# Mutations in a nanobody designed against a Bacillaceae SCP2 domain-containing protein

Target, an SCP2 domain-containing protein from Bacillaceae (possibly a single domain of it): MHKQLSMIQEACQERTHLHSILPADPVGVLLEDEHEHWLLTISKEGVVFSNEDFQPWQLKVSAKEGNMAQCLAGEQRLFLYNRMGKLDISGLYRLQLWFESLLWLCREYD

Starting binder, a nanobody numbered sequentially along its chain: EVQLVESGGGLVQAGGSLRLSCVASGIGADLKMMAWYRQPPGNERDWVATIFGSTTQYADSVKGRFTVSRDNAKNTLYLQMNSLEPEDTATYYCWDRVKNIWGQGTLVTVSS

A model of the two together, with the target as the first chain:
């Protein structure tokens, strides 16, 4: 999970066109699978993540091992993973859509 | 290397106030993305408050009683604790969320 979170952090720092969707008030995304938990915190003022930080969060994403890395790659819509039973998402629908868009915009370019 | 040192803990009566300090030192020290945690005796660490850029956030149990602030000139993060209750008894830690560095903690004891 650390690699994918590092990639998201770097994209938010380096890709200036992302600034329009970064929130002014921080959004915490709690990411969990069978082995680990991470809190990703995102705002216009910075992006940080840690496995020692659990609060505050407004969005929680739970996936089976392997599916989290795929979901965080931003290549597919989170809604599709949820419908396939590959992840569960808790939080306001507008935050879910926002996070889906963020992951798409943070994806690796080819 | 950045180091964090907490101070200002002590014994206080219920209803009293304390101000904790967290002094950051070292190259690259800043106070932009910080948190306060506390560990009650015999329990796990609980989140107290976060400063994230210009935004502050608080645990429900301390809202309205505790205030986080910082003085960039002194590289010091503060936790003002008012209306203290015995349940606030804990070792209080500051944490740099960017560098993943913890202070060593300062003990607060609230007597009834």

All structures and mutational effects described here come from computational prediction, and none has been measured.

Trial 1. Mutating binder threonine 55 to lysine, in CDR2, gives a large predicted gain. Threonine only rests against target Pro26, whereas lysine keeps that contact and adds a salt bridge to the adjacent Asp25. A long, positively charged side chain probably suits this acidic loop. Elsewhere, binder Met33 meets target Val48, and binder Thr50 and Gln57 form hydrogen bonds with target Gln55. The mutant becomes the parent sequence.

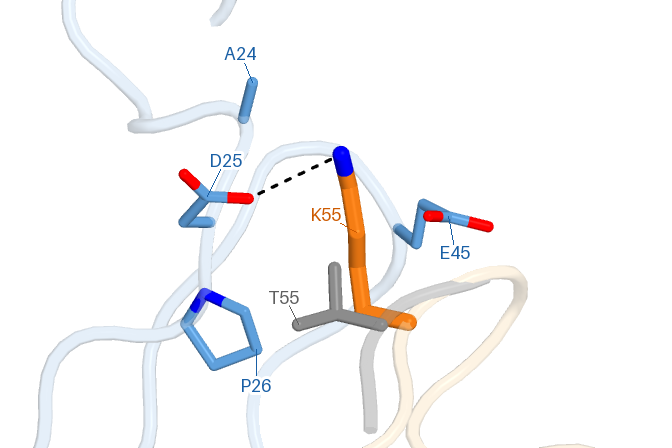
Binder threonine 55 to lysine near target Ala24, Asp25, Pro26 and Glu45, with the old side chain in gray, the new one in orange and target residues in blue. Here and below, any dashes link polar atoms that lie close in one sampled model; only those that persist from model to model count as bonds in the text.

Trial 2. Glycine 53 to serine, in CDR2, produces a large predicted loss. Glycine only grazes target Glu45, and serine presses against it. Meanwhile binder Met33 loses its own contact with Glu45, and binder Asn100 its hydrogen bond to target Glu52. There may be too little room for a side chain here, or the loop may need a backbone shape that favors glycine. Gly53 stays.

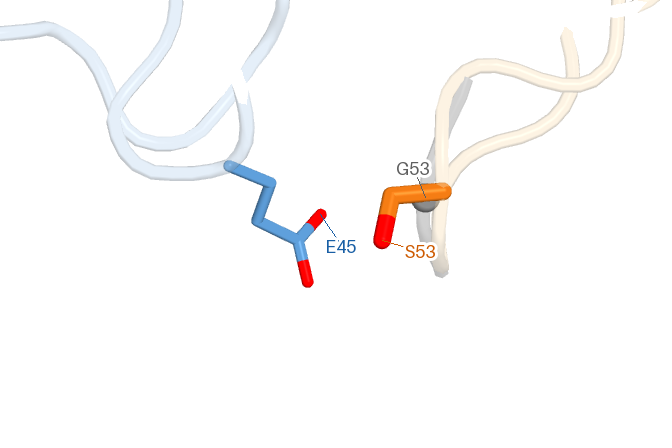
Binder glycine 53 to serine, beside target Glu45.

Trial 3. Methionine 33 to phenylalanine, in CDR1, is predicted to be advantageous. Methionine lies against target Glu45 and Val48, and the ring retains these contacts while also covering Gly46. Because glycine leaves the strand surface exposed, a broad, flat side chain plausibly fits better than a flexible one. Phe33 joins Lys55 in the parent sequence.

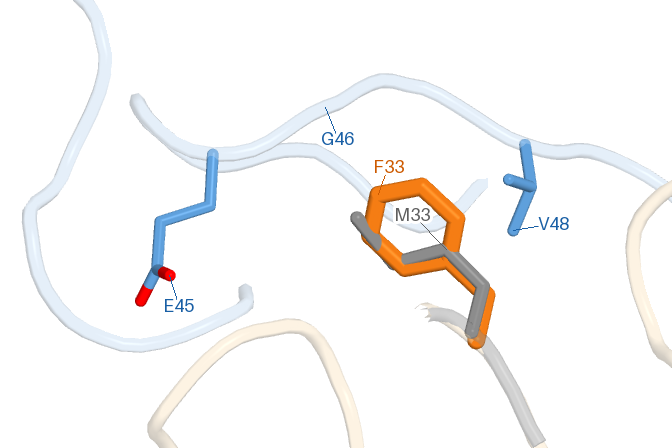
Binder methionine 33 to phenylalanine, with target Glu45, Gly46 and Val48.

Trial 4. Serine 54 to proline, in CDR2, is predicted to be highly damaging. Serine is hydrogen-bonded to target Glu45 through both its backbone and its side chain. Proline, which has neither a hydroxyl nor a backbone NH, merely leans against the glutamate. Binder Phe52 gains contact with Glu45, but Phe33 comes away from target Gly46. The missing hydrogen bonds are a likely cause, and Ser54 is retained.

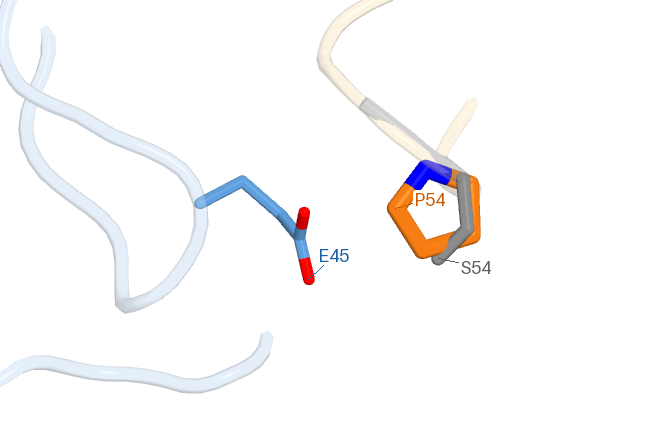
Binder serine 54 to proline, next to target Glu45.

Trial 5. A large predicted loss follows the mutation of phenylalanine 33 to serine. The parent's ring spans target Glu45, Gly46 and Val48, but the mutant cannot be placed on the target reliably, so its contacts are unknown. Together with the methionine comparison, this suggests that the position needs nonpolar bulk. The parent sequence keeps Phe33.

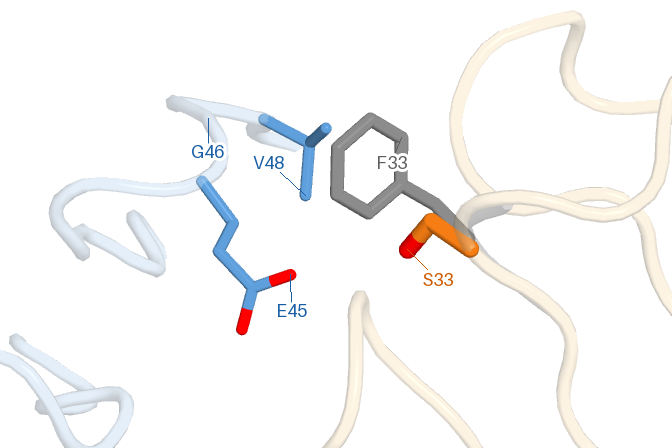
Binder phenylalanine 33 to serine, with the variant laid onto the parent's pose beside target Glu45, Gly46 and Val48.

Trial 6. Arginine 97 to asparagine, in CDR3, is predicted to be severely damaging. Arginine makes a hydrogen bond to target Thr41 and a salt bridge to target Asp53, while asparagine only brushes target Val48, Phe49 and Ser50. Binder Trp47 picks up target Phe54, but binder Phe33, Gln57 and Asn100 lose their links to target Gly46, Gln55 and Glu52, respectively. The short, polar side chain appears to give up arginine's interactions and supply little in their place. It is not adopted.

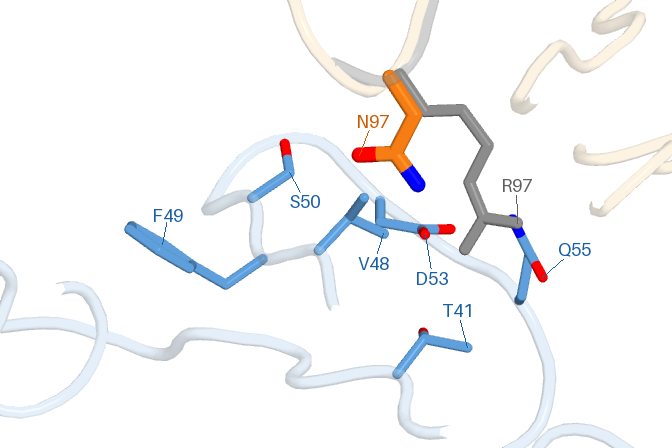
Binder arginine 97 to asparagine, among target Thr41, Val48, Phe49, Ser50, Asp53 and Gln55.

Trial 7. Valine 98 to isoleucine, in CDR3, results in a predicted loss. Valine is at the edge of contact with target Val48, and the larger isoleucine sits more firmly against it. An added nonpolar contact would ordinarily help, so the contacts do not explain this result. Val98 remains.

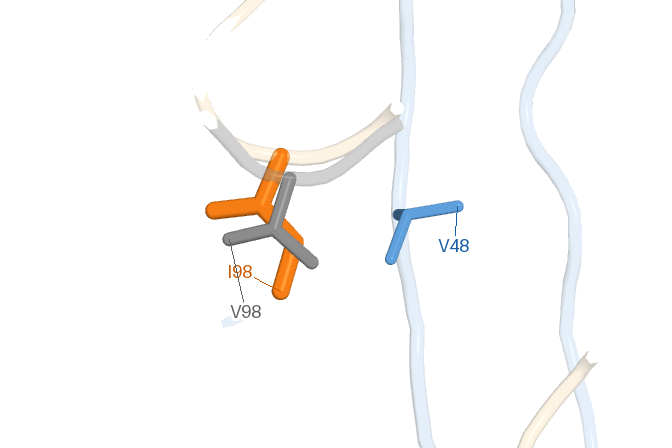
Binder valine 98 to isoleucine, facing target Val48.

Trial 8. Asparagine 100 to lysine, in CDR3, is predicted to be tolerated, with essentially no change. The hydrogen bond to target Glu52 gives way to one with the backbone of target Phe49, and lysine also lies along target Ser50. Binder Trp95 trades its packing against target Ser50 and Asp53 for a hydrogen bond to Asp53. Binder Tyr37 and Arg97 reach target Phe54 and Val48, respectively, while binder Gln57 releases target Gln55. These exchanges seem to cancel out, and the parent sequence keeps Asn100.

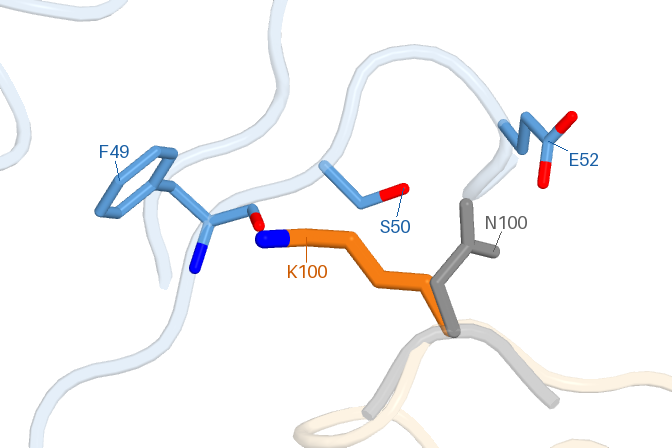
Binder asparagine 100 to lysine, with target Phe49, Ser50 and Glu52.

Trial 9. Phenylalanine 52 to tryptophan, in CDR2, brings a large predicted loss. Both rings nestle against target Pro26, Thr41, Gly46 and Val48, and tryptophan adds a hydrogen bond to target Ser43. The contacts alone therefore do not account for the loss. One possibility is that this site fits phenylalanine closely and accepts a larger, more polar ring poorly. The mutation is discarded.

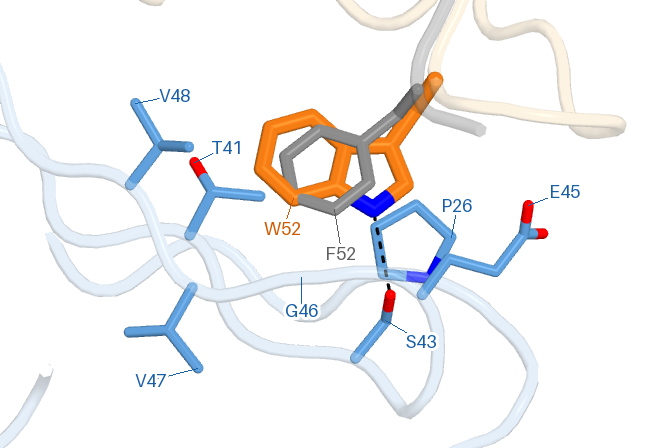
Binder phenylalanine 52 to tryptophan, surrounded by target Pro26, Thr41, Ser43, Glu45, Gly46, Val47 and Val48.

Trial 10. Glycine 53 to aspartate is predicted to be strongly damaging. Glycine sits just within reach of target Glu45, whereas the mutant has no dependable modelled position on the target. Repulsion between the acidic side chains could contribute. However, neutral serine also causes a large loss, so a need for glycine's small size or backbone freedom is the more general inference. Gly53 is again retained.

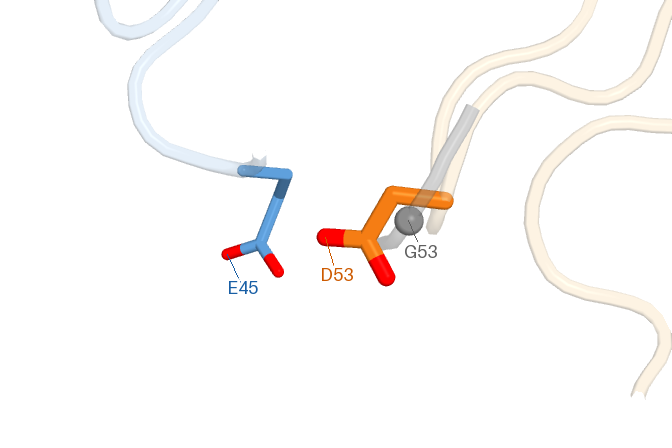
Binder glycine 53 to aspartate, near target Glu45.

Trial 11. Mutation of serine 54 to valine leads to a predicted loss, though a smaller one than with proline. Valine makes only marginal contact with target Glu45, and serine's backbone and side-chain hydrogen bonds disappear. Binder Phe52 again moves into contact with Glu45. Both replacements point to a need for a small hydrogen-bonding residue, with proline perhaps also straining the loop. The parent sequence is unchanged.

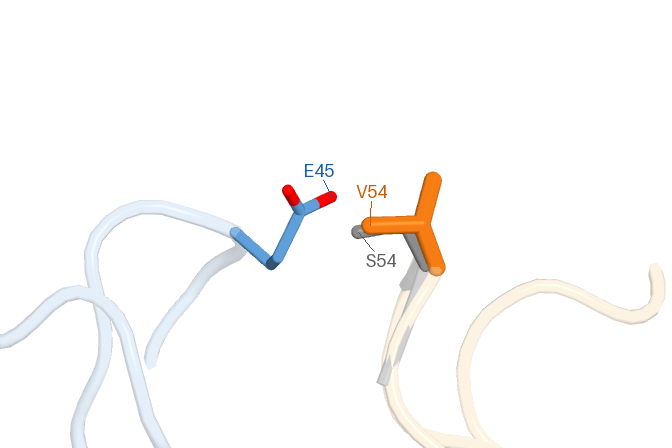
Binder serine 54 to valine, alongside target Glu45.

Trial 12. Threonine 50 to leucine, in CDR2, yields a predicted gain. Threonine hydrogen-bonds to target Gln55, while leucine instead settles against target Pro26 and Pro56. Binder Gln57 switches its hydrogen bond from target Gln55 to the Pro26 backbone, and binder Val98 closes on target Val48. Binder Tyr37 exchanges a hydrogen bond to the target Phe54 backbone for packing against Asp53, and binder Trp102 loses its bond to target Glu52. Nonpolar contact with the proline rings apparently outweighs the lost polar interactions. Leu50 enters the parent sequence alongside Phe33 and Lys55.

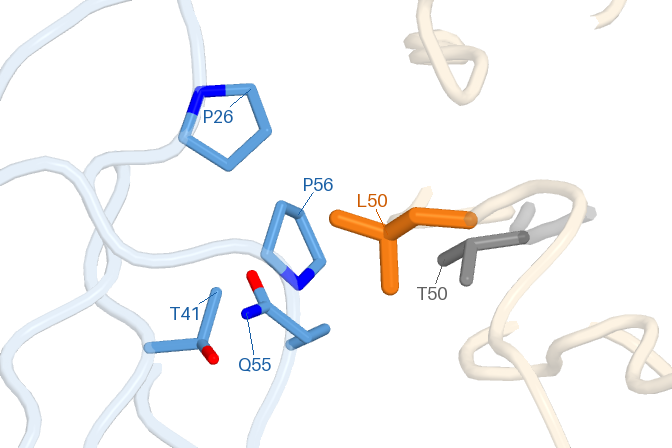
Binder threonine 50 to leucine, with target Pro26, Thr41, Gln55 and Pro56.

Trial 13. Leucine 50 to tyrosine causes a large predicted loss. Tyrosine still touches target Pro26 but no longer Pro56. Binder Gln57 loses its bond to the Pro26 backbone, and binder Tyr37 and Asn100 lose packing against target Asp53 and Glu52, respectively, although binder Trp102 regains its bond to Glu52. The long, rigid side chain is probably the wrong shape to engage both prolines. Leu50 is kept.

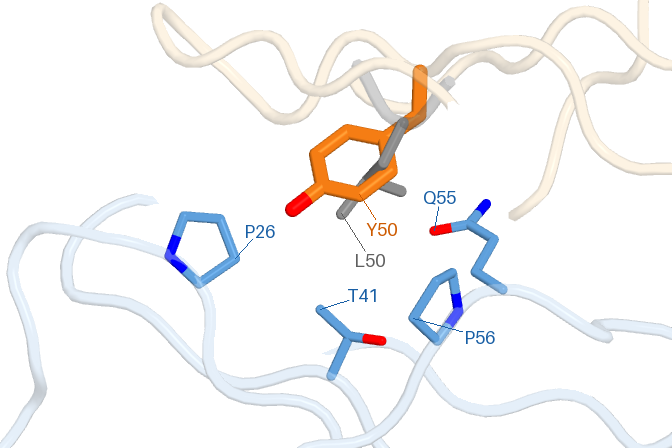
Binder leucine 50 to tyrosine, near target Pro26, Thr41, Gln55 and Pro56.

Trial 14. Arginine 97 to leucine is predicted to be tolerated, with no clear effect. The hydrogen bond to target Thr41 and the salt bridge to target Asp53 are replaced by nonpolar contact with target Val48, which binder Val98 relinquishes. Binder Tyr37 gains a hydrogen bond to the target Gln55 backbone. The salt bridge thus appears dispensable if packing takes its place, which leucine supplies and asparagine does not. With no gain, Arg97 stays.

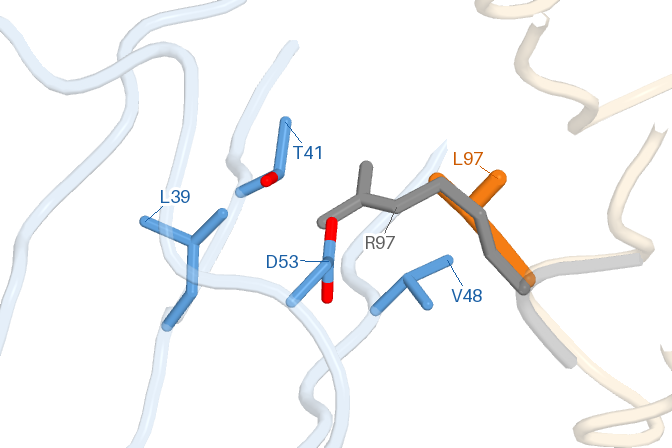
Binder arginine 97 to leucine, with target Leu39, Thr41, Val48 and Asp53.

Trial 15. Aspartate 30 to serine, in CDR1, is predicted to be damaging. Neither residue makes lasting contact with the target, and the only change at the interface is a restored hydrogen bond from binder Trp102 to target Glu52. This does not explain the loss, which might arise indirectly through the shape of CDR1. The parent sequence retains Asp30.

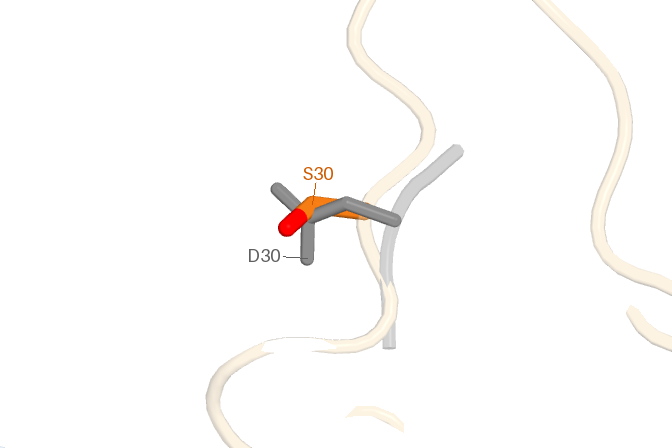
Binder aspartate 30 to serine, with no target residue close enough to be drawn.

Trial 16. For leucine 50 to isoleucine, the predicted loss is large. Isoleucine leaves target Pro26 and Pro56 and rests against Gln55. Binder Gln57 loses its bond to the Pro26 backbone and binder Val98 its contact with target Val48, while binder Tyr37 and Trp102 revert to their interactions in the threonine design. Since isoleucine and leucine are isomers, shape is the likely cause: branching close to the backbone, as in threonine, may keep the side chain from reaching the prolines. Leu50 remains.

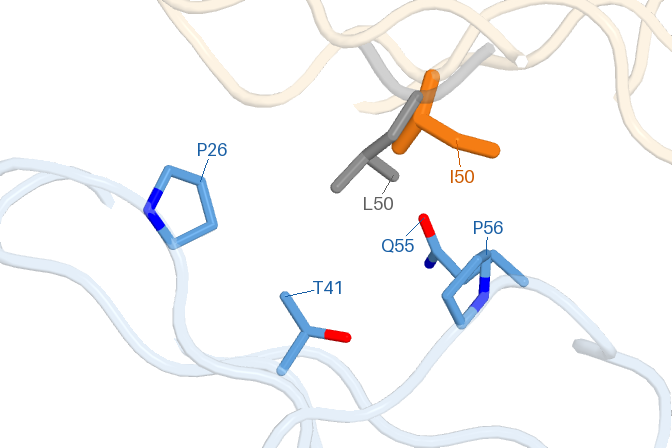
Binder leucine 50 to isoleucine, beside target Pro26, Thr41, Gln55 and Pro56.

Trial 17. Phenylalanine 52 to tyrosine is predicted to be highly damaging. In the parent sequence the ring is enclosed by target Pro26, Thr41, Ser43, Gly46 and Val48, whereas no trustworthy arrangement emerges for the mutant complex. As with tryptophan, the site seems to have little room for extra size or polarity, here only a hydroxyl group. Phe52 is retained.

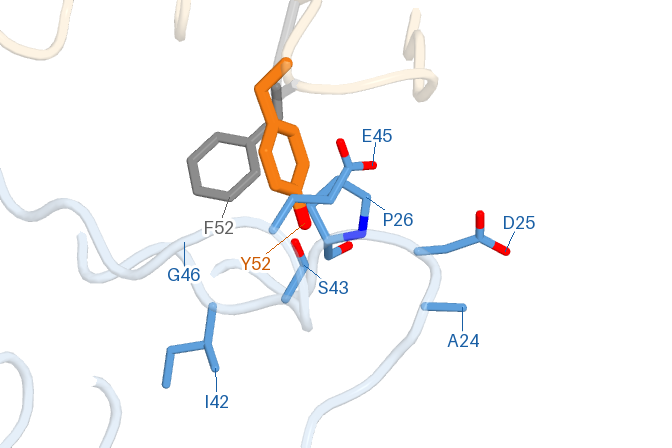
Binder phenylalanine 52 to tyrosine, with the variant laid onto the parent's pose near target Ala24, Asp25, Pro26, Ile42, Ser43, Glu45 and Gly46.

The best design is the parent sequence established in trial 12, carrying methionine 33 to phenylalanine, threonine 50 to leucine and threonine 55 to lysine. It shows a large predicted gain over the starting binder, and its interface is modelled with confidence.

Final binder: EVQLVESGGGLVQAGGSLRLSCVASGIGADLKFMAWYRQPPGNERDWVALIFGSKTQYADSVKGRFTVSRDNAKNTLYLQMNSLEPEDTATYYCWDRVKNIWGQGTLVTVSS

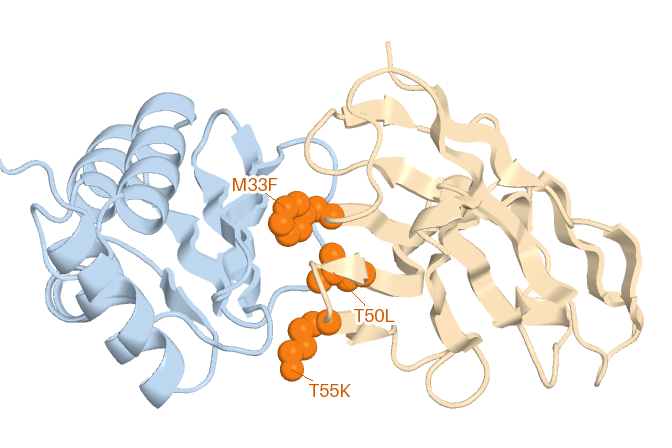
The whole final complex, with the target in pale blue, the binder in pale orange and the side chains that differ from the start as orange spheres.

Against this target, the predictions favor closely fitted nonpolar side chains flanked by specific polar contacts. Phenylalanines at binder positions 33 and 52 cover the strand surface around target Gly46 and Val48, and leucine at 50 spans target Pro26 and Pro56. The nearby acidic loops favor lysine at binder position 55 for target Asp25 and serine at 54 for target Glu45, with glycine kept at 53. Position 97 accepts either arginine, reaching target Thr41 and Asp53, or leucine, meeting Val48, and position 100 accepts asparagine or lysine. Binder Tyr37, Trp47, Gln57 and Trp95 also contact the target, but their preferences are untested.

The predictions disfavor serine at binder position 33, tyrosine or isoleucine at 50, larger rings at 52, added side chains at 53, proline or valine at 54, and asparagine at 97. They also prefer to keep binder Asp30 and Val98, for reasons the contacts do not reveal. Overall, shape appears to matter more than simply adding bulk or hydrogen bonds.